The target is a pentapeptide repeat-containing protein from Listeria, or possibly one domain of it: MKQEELDIILENHGKWLRNEGGEKADLSNADLKNTNLRFANLRLADLRFADLSNANLSIADLSYANLSWVNWQHVEGLTVICVQVDTTRKNNQITYIKELDIWITGCFQGTLDELKASVEQTHKDNEKLRKRYYRVIDFILKEVAEE

The starting binder is an 85-residue miniprotein: SSNLSLEELKEKVKELLKKLKDMIKDPENEEAVKKMAKSPLIRRIMDAVKEDLKKAGDNKELYIEIAQQLETLIDALKRGDDYGV

Here is the predicted structure of the unmutated complex.
């Protein structure tokens, strides 16, 4: 999508957030490659399946945004770690975004404690799969930590 | 839609709450409701609505927030995503 088109969508989203008319941003499946989203207000926006590769998200407000299945490759302004691993889905992606302190896998989006609780509840009868989740979590946490 | 008064926002919130309640009770949405119950993102939005309603009184900005959050919940229920890991 062209930057000018995106700027119109964001302006309308801002109006919606302020009760000034407009419309909530639906950027699901959007091609946002190489776009400028610095300082963008994306609160409550739908970004499911968006391609954010090479986008700049520095100081963007992503509070309550739906970030399921986003392509984060080469994104600027955020520290993103993605691991693909077989779960109940082949090549399922597990993502951590440091600046937001959130974990994303499939449609799950939450804190580390919430992720661990969901893994324990959903896969209580599959120790092998639970251990796989914990190894991925441990790897991601080690990568975020400075040496 | 733009520049709604406090009274218009209160009425909009009442309508959105009724709509959400009716959708949750509708047997056609049973599966979507079960899936939504697994989502911490959805739970946070619902908790924010509950807290904002307690504080709202005559605070116009809180009713704006509640309406936006309720619209987001209604849209999520219509989509029917599976939030399990």
């Amino acid at each position: 999508m062209k930057q000018e088109e995106l700027d119109i969508i964001l302006e309308n989203h801002g109006k919606w957030l302020r009760n000034e008319g407009g419309e909530k941003a639906d950027l699901s499946n959007a091609d946002l490659k190489n776009t400028n989203l610095r300082f963008a207000n994306l609160r409550l926006a739908d970004l499911r399946f968006a391609d954010l590769s090479n986008a700049n998200l520095s100081i963007a407000d992503l509070s309550y945004a739906n970030l399921s299945w986003v392509n984060w490759q080469h994104v600027e302004g955020l520290t993103v770690i993605c691991v693909q691993v077989d779960t109940t889905r082949k090549n399922n992606q597990i993502t951590y975004i440091k600046e937001l302190d959130i974990w994303i896998t499939g449609c799950f989006q939450g804190t580390l404690d919430e992720l661990k609780a969901s893994v324990e509840q959903t896969h209580k009868d599959n120790e092998k799969l639970r251990k796989r989740y914990y190894r991925v979590i441990d790897f991601i946490l080690k990568e975020v930590a400075e040496e | 839609s733009s520049n709604l008064s406090l009274e218009e926002l209160k009425e909009k919130v009442k309508e959105l709450l009724k709509k959400l309640k009716d959708m949750i009770k509708d047997p056609e949405n049973e599966e979507a409701v079960k899936k939504m119950a697994k989502s911490p993102l959805i739970r946070r939005i619902m908790d924010a609505v509950k807290e904002d309603l307690k504080k709202a009184g005559d605070n116009k900005e809180l009713y704006i927030e509640i309406a936006q959050q309720l619209e987001t919940l209604i849209d999520a229920l219509k989509r029917g995503d599976d939030y399990g890991v």

The binder covers the site with its third and fourth helices and its C-terminal tail. Helix 3 lies against the target's Tyr64, Phe108, Gln109 and Glu114. Helix 4 runs past the target's Trp16, Leu17, Asn19, Lys24, Arg43, Leu44 and Arg48, while the tail reaches target residues between Thr105 and His123.

All structures and binding effects here are computed rather than measured, and they may be mistaken. Each round mutates the parent sequence, meaning the best design so far, and is judged against it.

## Round 1: Asn3→Leu and Tyr83→Lys

The binder's Asn3 grazes the target's Asn19 and Glu20, and its Tyr83 rests on the target's Cys107. When both mutations are applied, contact with the target should weaken sharply.

The variant has no reliable placement, so its contacts are unknown. Losing a polar side chain near polar neighbours could matter, as could exchanging a ring for a charge, but the two cannot be separated. The parent sequence stays.

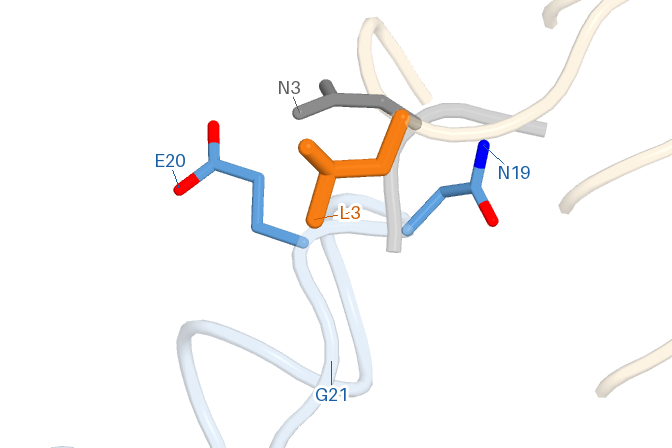
Asn3→Leu laid onto the parent's pose near the target's Asn19, Glu20 and Gly21, with the old side chain gray, the new one orange and target residues blue. Dashes in these pictures mark polar contacts in a single prediction; the text counts only contacts that most of the models share.

## Round 2: Ala48→Trp

Ala48, in the binder's helix 3, lightly touches the target's Tyr64. With tryptophan in its place, the binder is predicted to bind much less strongly.

No trustworthy pose emerges, and the mutation is dropped. A space that suits a methyl group may have no room for an indole.

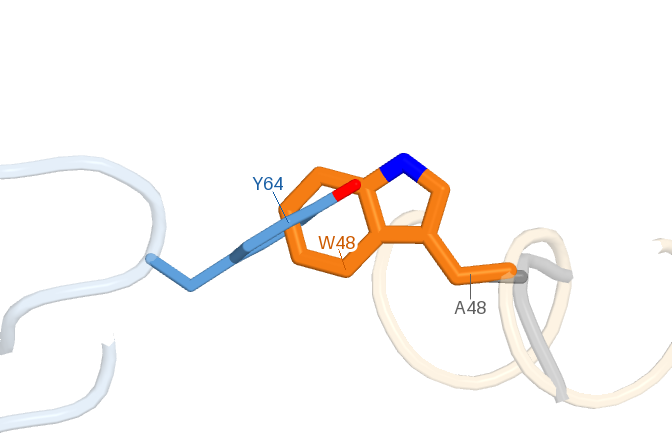
Ala48→Trp laid onto the parent's pose beside the target's Tyr64.

## Round 3: Leu4→Phe

Leu4, in the binder's N-terminal loop, just reaches the target's Asn19. Compared with the parent sequence, the Leu4→Phe variant is expected to bind far more weakly.

Its position on the target is uncertain, and so faint an original contact does not explain a loss this large. Leucine stays.

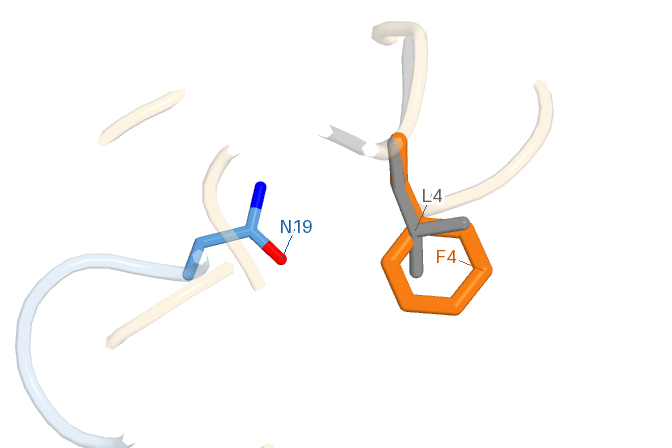
Leu4→Phe laid onto the parent's pose near the target's Asn19.

## Round 4: Ile64→Met and Arg79→Ile

In the binder's helix 4, Ile64 leans on the target's Asn19, and Arg79 lies against the target's Arg48 despite their like charges. With both mutations, the binder appears in the prediction to bind less tightly.

The complex cannot be modelled with confidence, and neither change is kept. Any relief from charge repulsion may be outweighed by lost packing at either position.

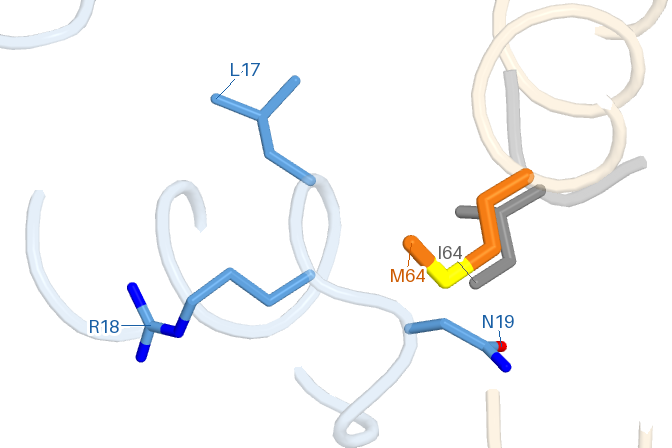
Ile64→Met beside the target's Leu17, Arg18 and Asn19.

## Round 5: Asp81→Leu

Asp81, in the binder's tail, sits against the target's Cys107. Set against the parent sequence, the Asp81→Leu variant has inferior predicted binding.

No dependable pose is found. Leucine might seem a natural partner for cysteine, but the target's Arg48 is also nearby and may favor an acid. Aspartate stays.

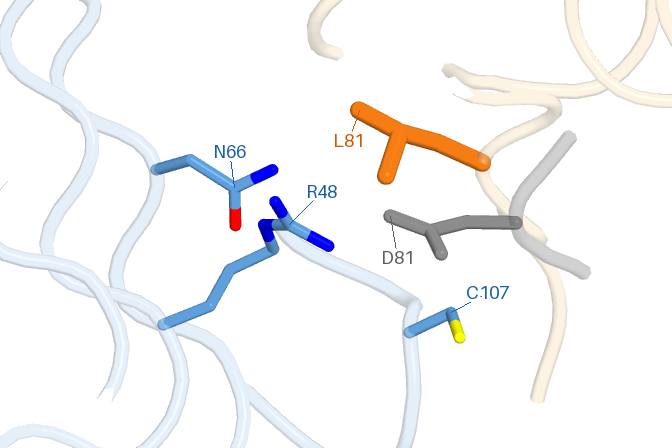
Asp81→Leu with the target's Arg48, Asn66 and Cys107.

## Round 6: Glu71→Pro

Glu71, in the binder's helix 4, hydrogen-bonds to the target's Trp16. Introducing proline here greatly lowers the predicted affinity.

The variant finds no convincing pose and is discarded. Proline cannot make that side-chain bond, and it probably distorts a helix that carries much of the interface.

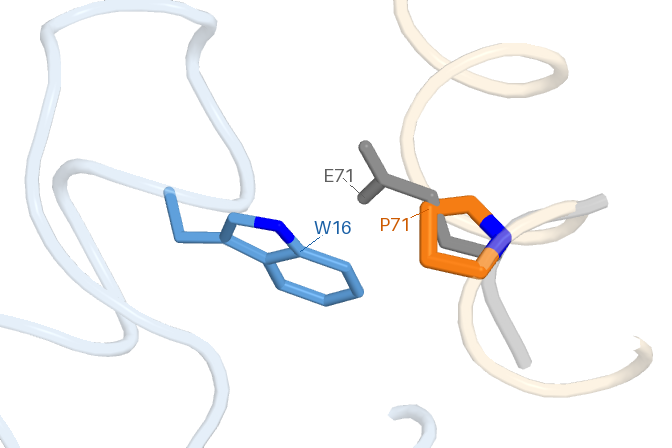
Glu71→Pro laid onto the parent's pose beside the target's Trp16.

## Round 7: Ile64→Pro and Val85→Ile

The binder's Ile64 touches the target's Asn19. Its last residue, Val85, nestles among the target's Thr105, Phe108, Ser118 and Val119, with a backbone hydrogen bond to His123. When both mutations are applied, modelled contact with the target should weaken greatly.

The pose is unresolved, and both are dropped. Proline may disturb helix 4 or isoleucine may crowd the pocket, and this pairing cannot tell which.

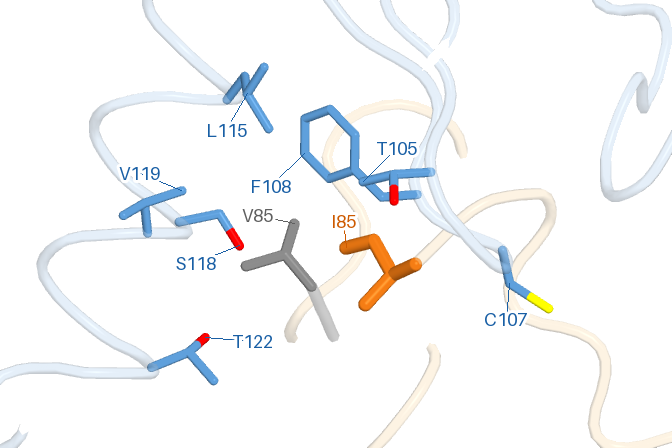
Val85→Ile laid onto the parent's pose among target residues including Thr105, Phe108, Ser118 and Val119.

## Round 8: Pro40→Glu

Pro40, in the binder's helix 3, fits against the target's Phe108 and Glu114. If it becomes glutamate, the binder is expected to bind far less strongly.

There is no reliable complex to inspect. The mutation probably both removes a compact nonpolar contact and brings a negative charge close to the target's Glu114. Proline stays.

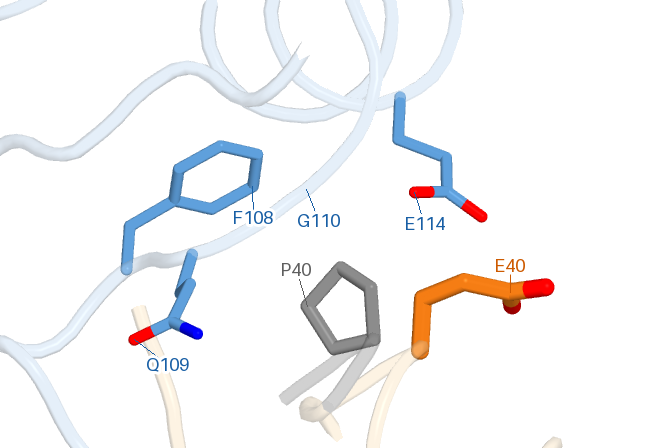
Pro40→Glu laid onto the parent's pose by the target's Phe108, Gln109, Gly110 and Glu114.

## Round 9: Leu41→Ala and Arg43→Leu

In the binder's helix 3, Leu41 contacts the target's Tyr64 and Gln109, while Arg43 skims the target's Glu114. Between this variant and the parent sequence, the variant is predicted to be much the weaker binder.

Its placement is uncertain, and it goes no further. Alanine could leave a gap by the tyrosine, and leucine removes a positive charge near the glutamate. Either or both may be responsible.

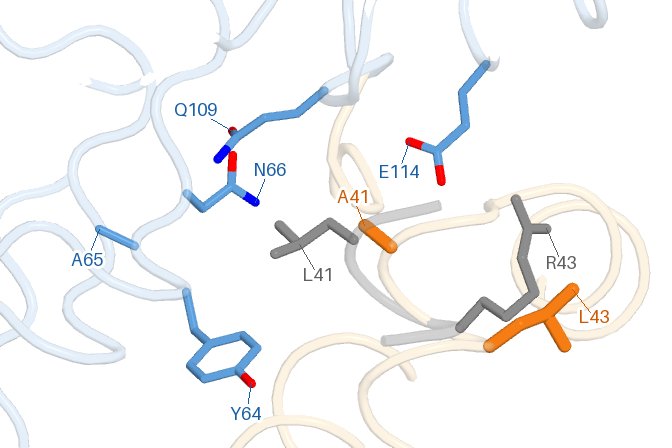
Leu41→Ala and Arg43→Leu laid onto the parent's pose near the target's Tyr64, Asn66, Gln109 and Glu114.

## Round 10: Thr72→Val and Gly84→Thr

Thr72, in the binder's helix 4, meets the target's Leu44, while Gly84 in the tail has no consistent partner. With both mutations, the modelled binder appears to bind more tightly.

Val72 keeps the contact with Leu44 and adds the target's Lys24, and Thr84 brushes the target's Ser118 and Thr122. Valine swaps a hydroxyl for a methyl, which plausibly suits a leucine and the hydrocarbon stem of a lysine. Threonine may steady the tail. Neither is tested alone, and both enter the parent sequence.

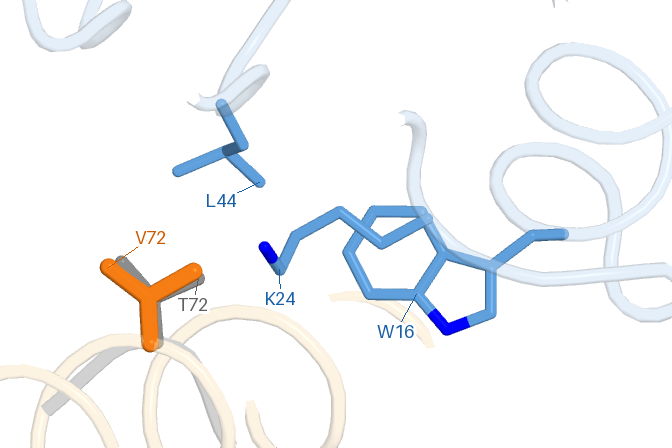
Thr72→Val with the target's Trp16, Lys24 and Leu44.

## Round 11: Arg43→Gln and Tyr83→Phe

The binder's Arg43 lies at the edge of the target's Glu114, and its Tyr83 covers the target's Cys107. Measured by prediction against the parent sequence, this variant's binding is inferior.

Phe83 still contacts Cys107, but Gln43 has no lasting contact with the target. As in round 9, losing the positive charge is a plausible cost, though the missing tyrosine hydroxyl could also matter. Neither mutation is kept.

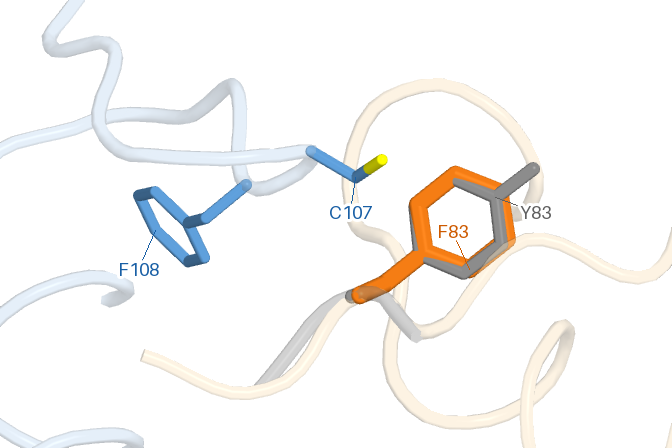
Tyr83→Phe beside the target's Cys107 and Phe108.

## Round 12: Gln69→Met

Gln69, in the binder's helix 4, makes only glancing contact with the target's Arg43. Introducing methionine raises the predicted affinity.

Met69 settles against the target's Leu44 and Tyr64. A flexible nonpolar side chain of similar length probably suits this hydrophobic patch better than an amide does. This gain belongs to a single mutation, which joins the parent sequence.

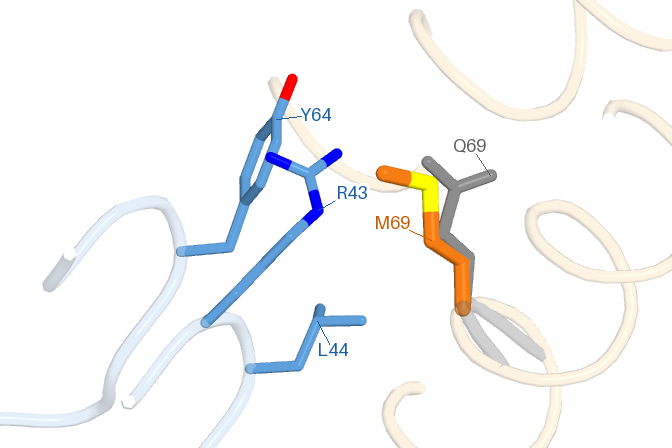
Gln69→Met with the target's Arg43, Leu44 and Tyr64.

## Round 13: Ile45→Glu and Glu65→Asp

The binder's Ile45, in helix 3, lies on the target's Tyr64, and its Glu65, in helix 4, forms a salt bridge with the target's Arg43. When both mutations are applied, predicted binding weakens sharply.

Both contacts survive, and the binder's Val85 even gains a backbone hydrogen bond to the target's Thr88. The contacts alone therefore do not explain the loss. Burying a carboxylate against the tyrosine may be costly, or the shorter aspartate may strain the salt bridge. The pair is dropped.

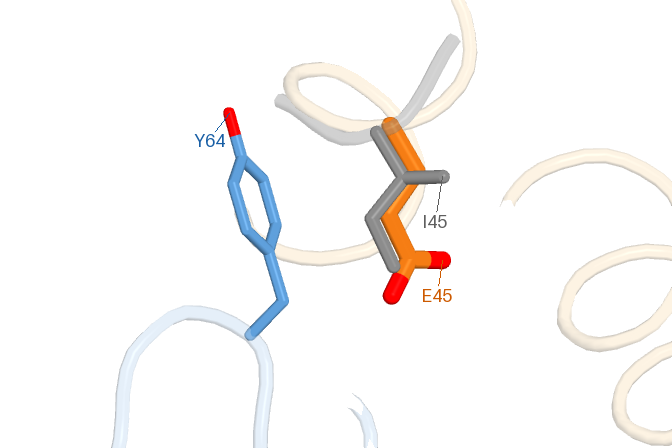
Ile45→Glu against the target's Tyr64.

## Round 14: Tyr83→Asp

The binder's Tyr83 still rests on the target's Cys107. If it becomes aspartate, the binder is predicted to bind less strongly.

Asp83 only grazes the target's Cys107 and Phe108. The binder's Pro40 loses contact with the target's Gly110, and its Val85 loses a backbone hydrogen bond to the target's Ser118. The binder does gain a hydrogen bond from Glu71 to the target's Trp16, and salt bridges from Asp75 and Asp81 to the target's Lys24 and Arg48, respectively. These evidently do not compensate, which suggests that the ring helps seat the tail. Tyrosine stays.

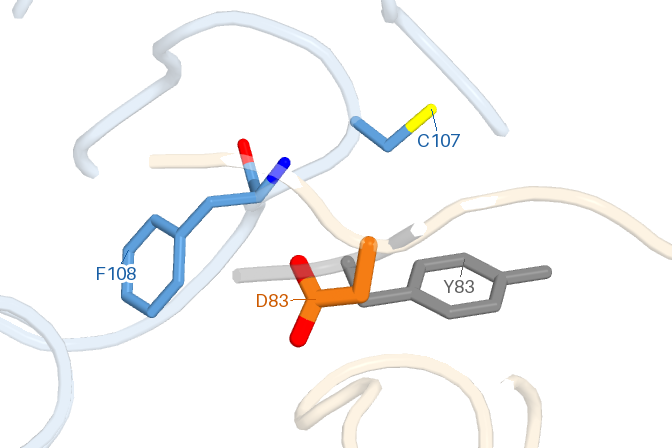
Tyr83→Asp beside the target's Cys107 and Phe108.

## Round 15: Lys60→Arg

Lys60, in the binder's helix 4, is in marginal contact with the target's Asn19. Next to the parent sequence, the Lys60→Arg variant is expected to bind more weakly.

Arginine keeps the same charge and the same faint contact, so the interface offers no clear explanation. Lysine stays.

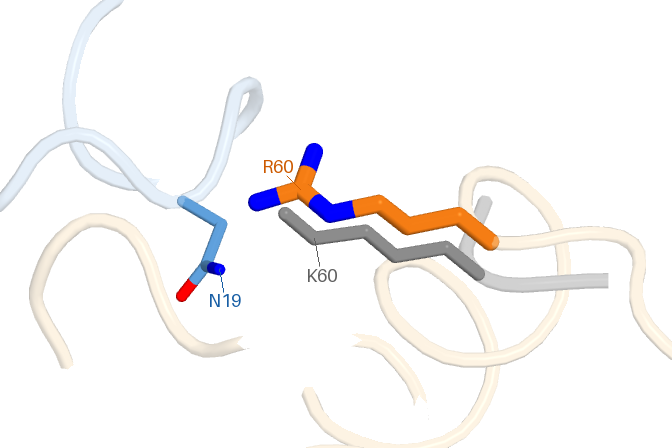
Lys60→Arg near the target's Asn19.

## Round 16: Ser2→Gly and Gln68→Ala

Ser2, in the binder's N-terminal loop, brushes the target's Asn19 and Gly21. Gln68, in helix 4, presses against the target's Trp16 and Leu17 and hydrogen-bonds to their backbone. With both mutations, the binder appears to bind more tightly in the model.

Ala68 gives up those bonds and touches only Trp16, while Gly2 adds a light contact with the target's Glu20. The binder's Asn3 gains a backbone hydrogen bond to the target's Asn19, its Ile64 reaches the target's Arg18, and its Asp75 forms a salt bridge with the target's Lys24. A smaller residue may let helix 4 settle closer, and glycine may free the N-terminus to adjust. The credit cannot be divided, and both enter the parent sequence.

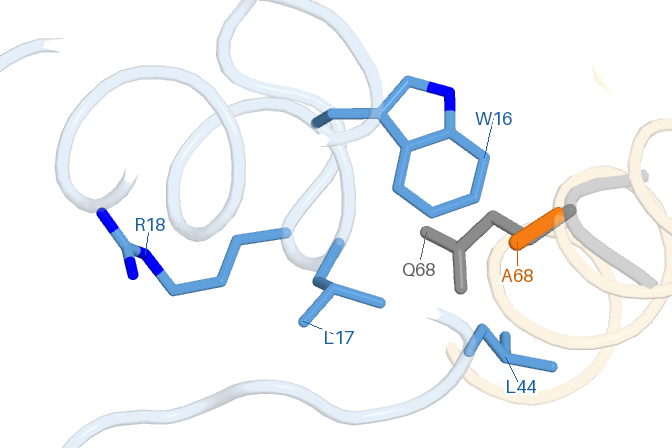
Gln68→Ala with the target's Trp16, Leu17, Arg18 and Leu44.

## Round 17: Lys25→Glu

Lys25, in the binder's helix 1, makes no sustained contact with the target. Set against the parent sequence, the Lys25→Glu variant has essentially indistinguishable predicted binding.

Glu25 also stays clear of the target, which probably explains why the charge reversal is tolerated. The parent sequence is unchanged.

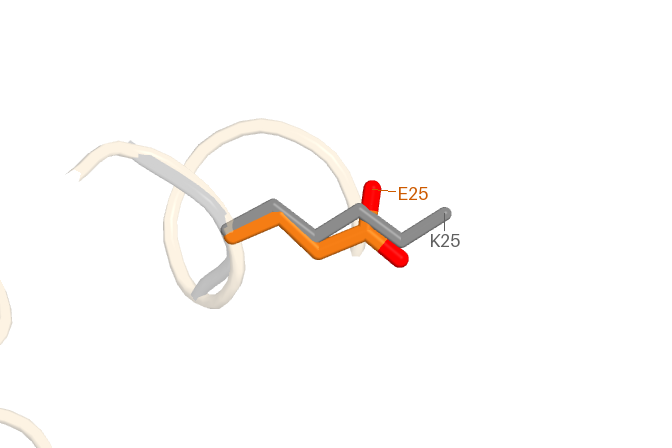
Lys25→Glu, with no target residue close enough to be drawn.

## The resulting design

The best design comes from round 16 and carries Ser2→Gly, Gln68→Ala, Gln69→Met, Thr72→Val and Gly84→Thr: SGNLSLEELKEKVKELLKKLKDMIKDPENEEAVKKMAKSPLIRRIMDAVKEDLKKAGDNKELYIEIAAMLEVLIDALKRGDDYTV

It is predicted to bind far better than the starting design, and its interface is modelled with confidence.

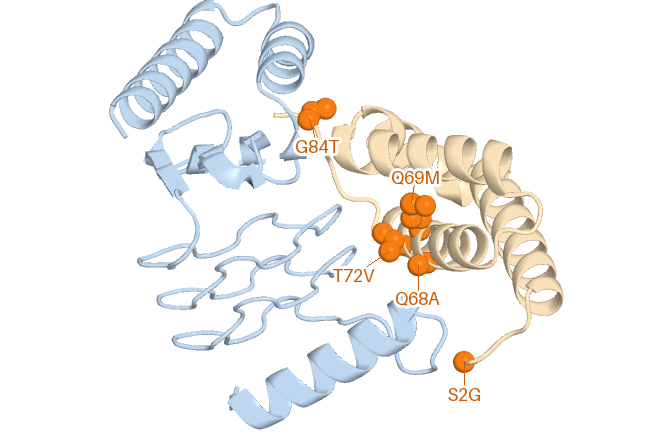
The final complex, with the target pale blue, the binder pale orange and side chains that differ from the start as orange spheres.

## What this target wants

The predictions favor nonpolar side chains on helix 4 facing the target's Trp16 and Leu44. Methionine at binder position 69 has the most direct support, while Ala68 and Val72 each arrive with a second mutation. Around them, the binder's Glu65 and Asp75 pair with the target's Arg43 and Lys24, and its Glu71 hydrogen-bonds to the target's Trp16.

On helix 3, the predictions favor Pro40 against the target's Phe108, hydrophobic Leu41 and Ile45 against the target's Tyr64, and a small residue at position 48. The binder's Arg43 and Arg44 supply positive charge for the target's Glu114.

In the tail, the favored arrangement has Asp81 and Tyr83 on the target's Cys107, Thr84 on the target's Thr122, and Val85 in the pocket lined by the target's Thr105, Phe108, Ser118, Val119 and Tyr133. At the other end, the binder's Asn3 and Leu4 make backbone hydrogen bonds with the target's Asn19.

The predictions argue against proline within helix 4, large rings at binder positions 4 and 48, and acids at positions 40 and 83 or, less certainly, 45. Extra hydrogen bonds and salt bridges do not by themselves mark a better design here, and even conservative swaps at the rim can lower predicted binding.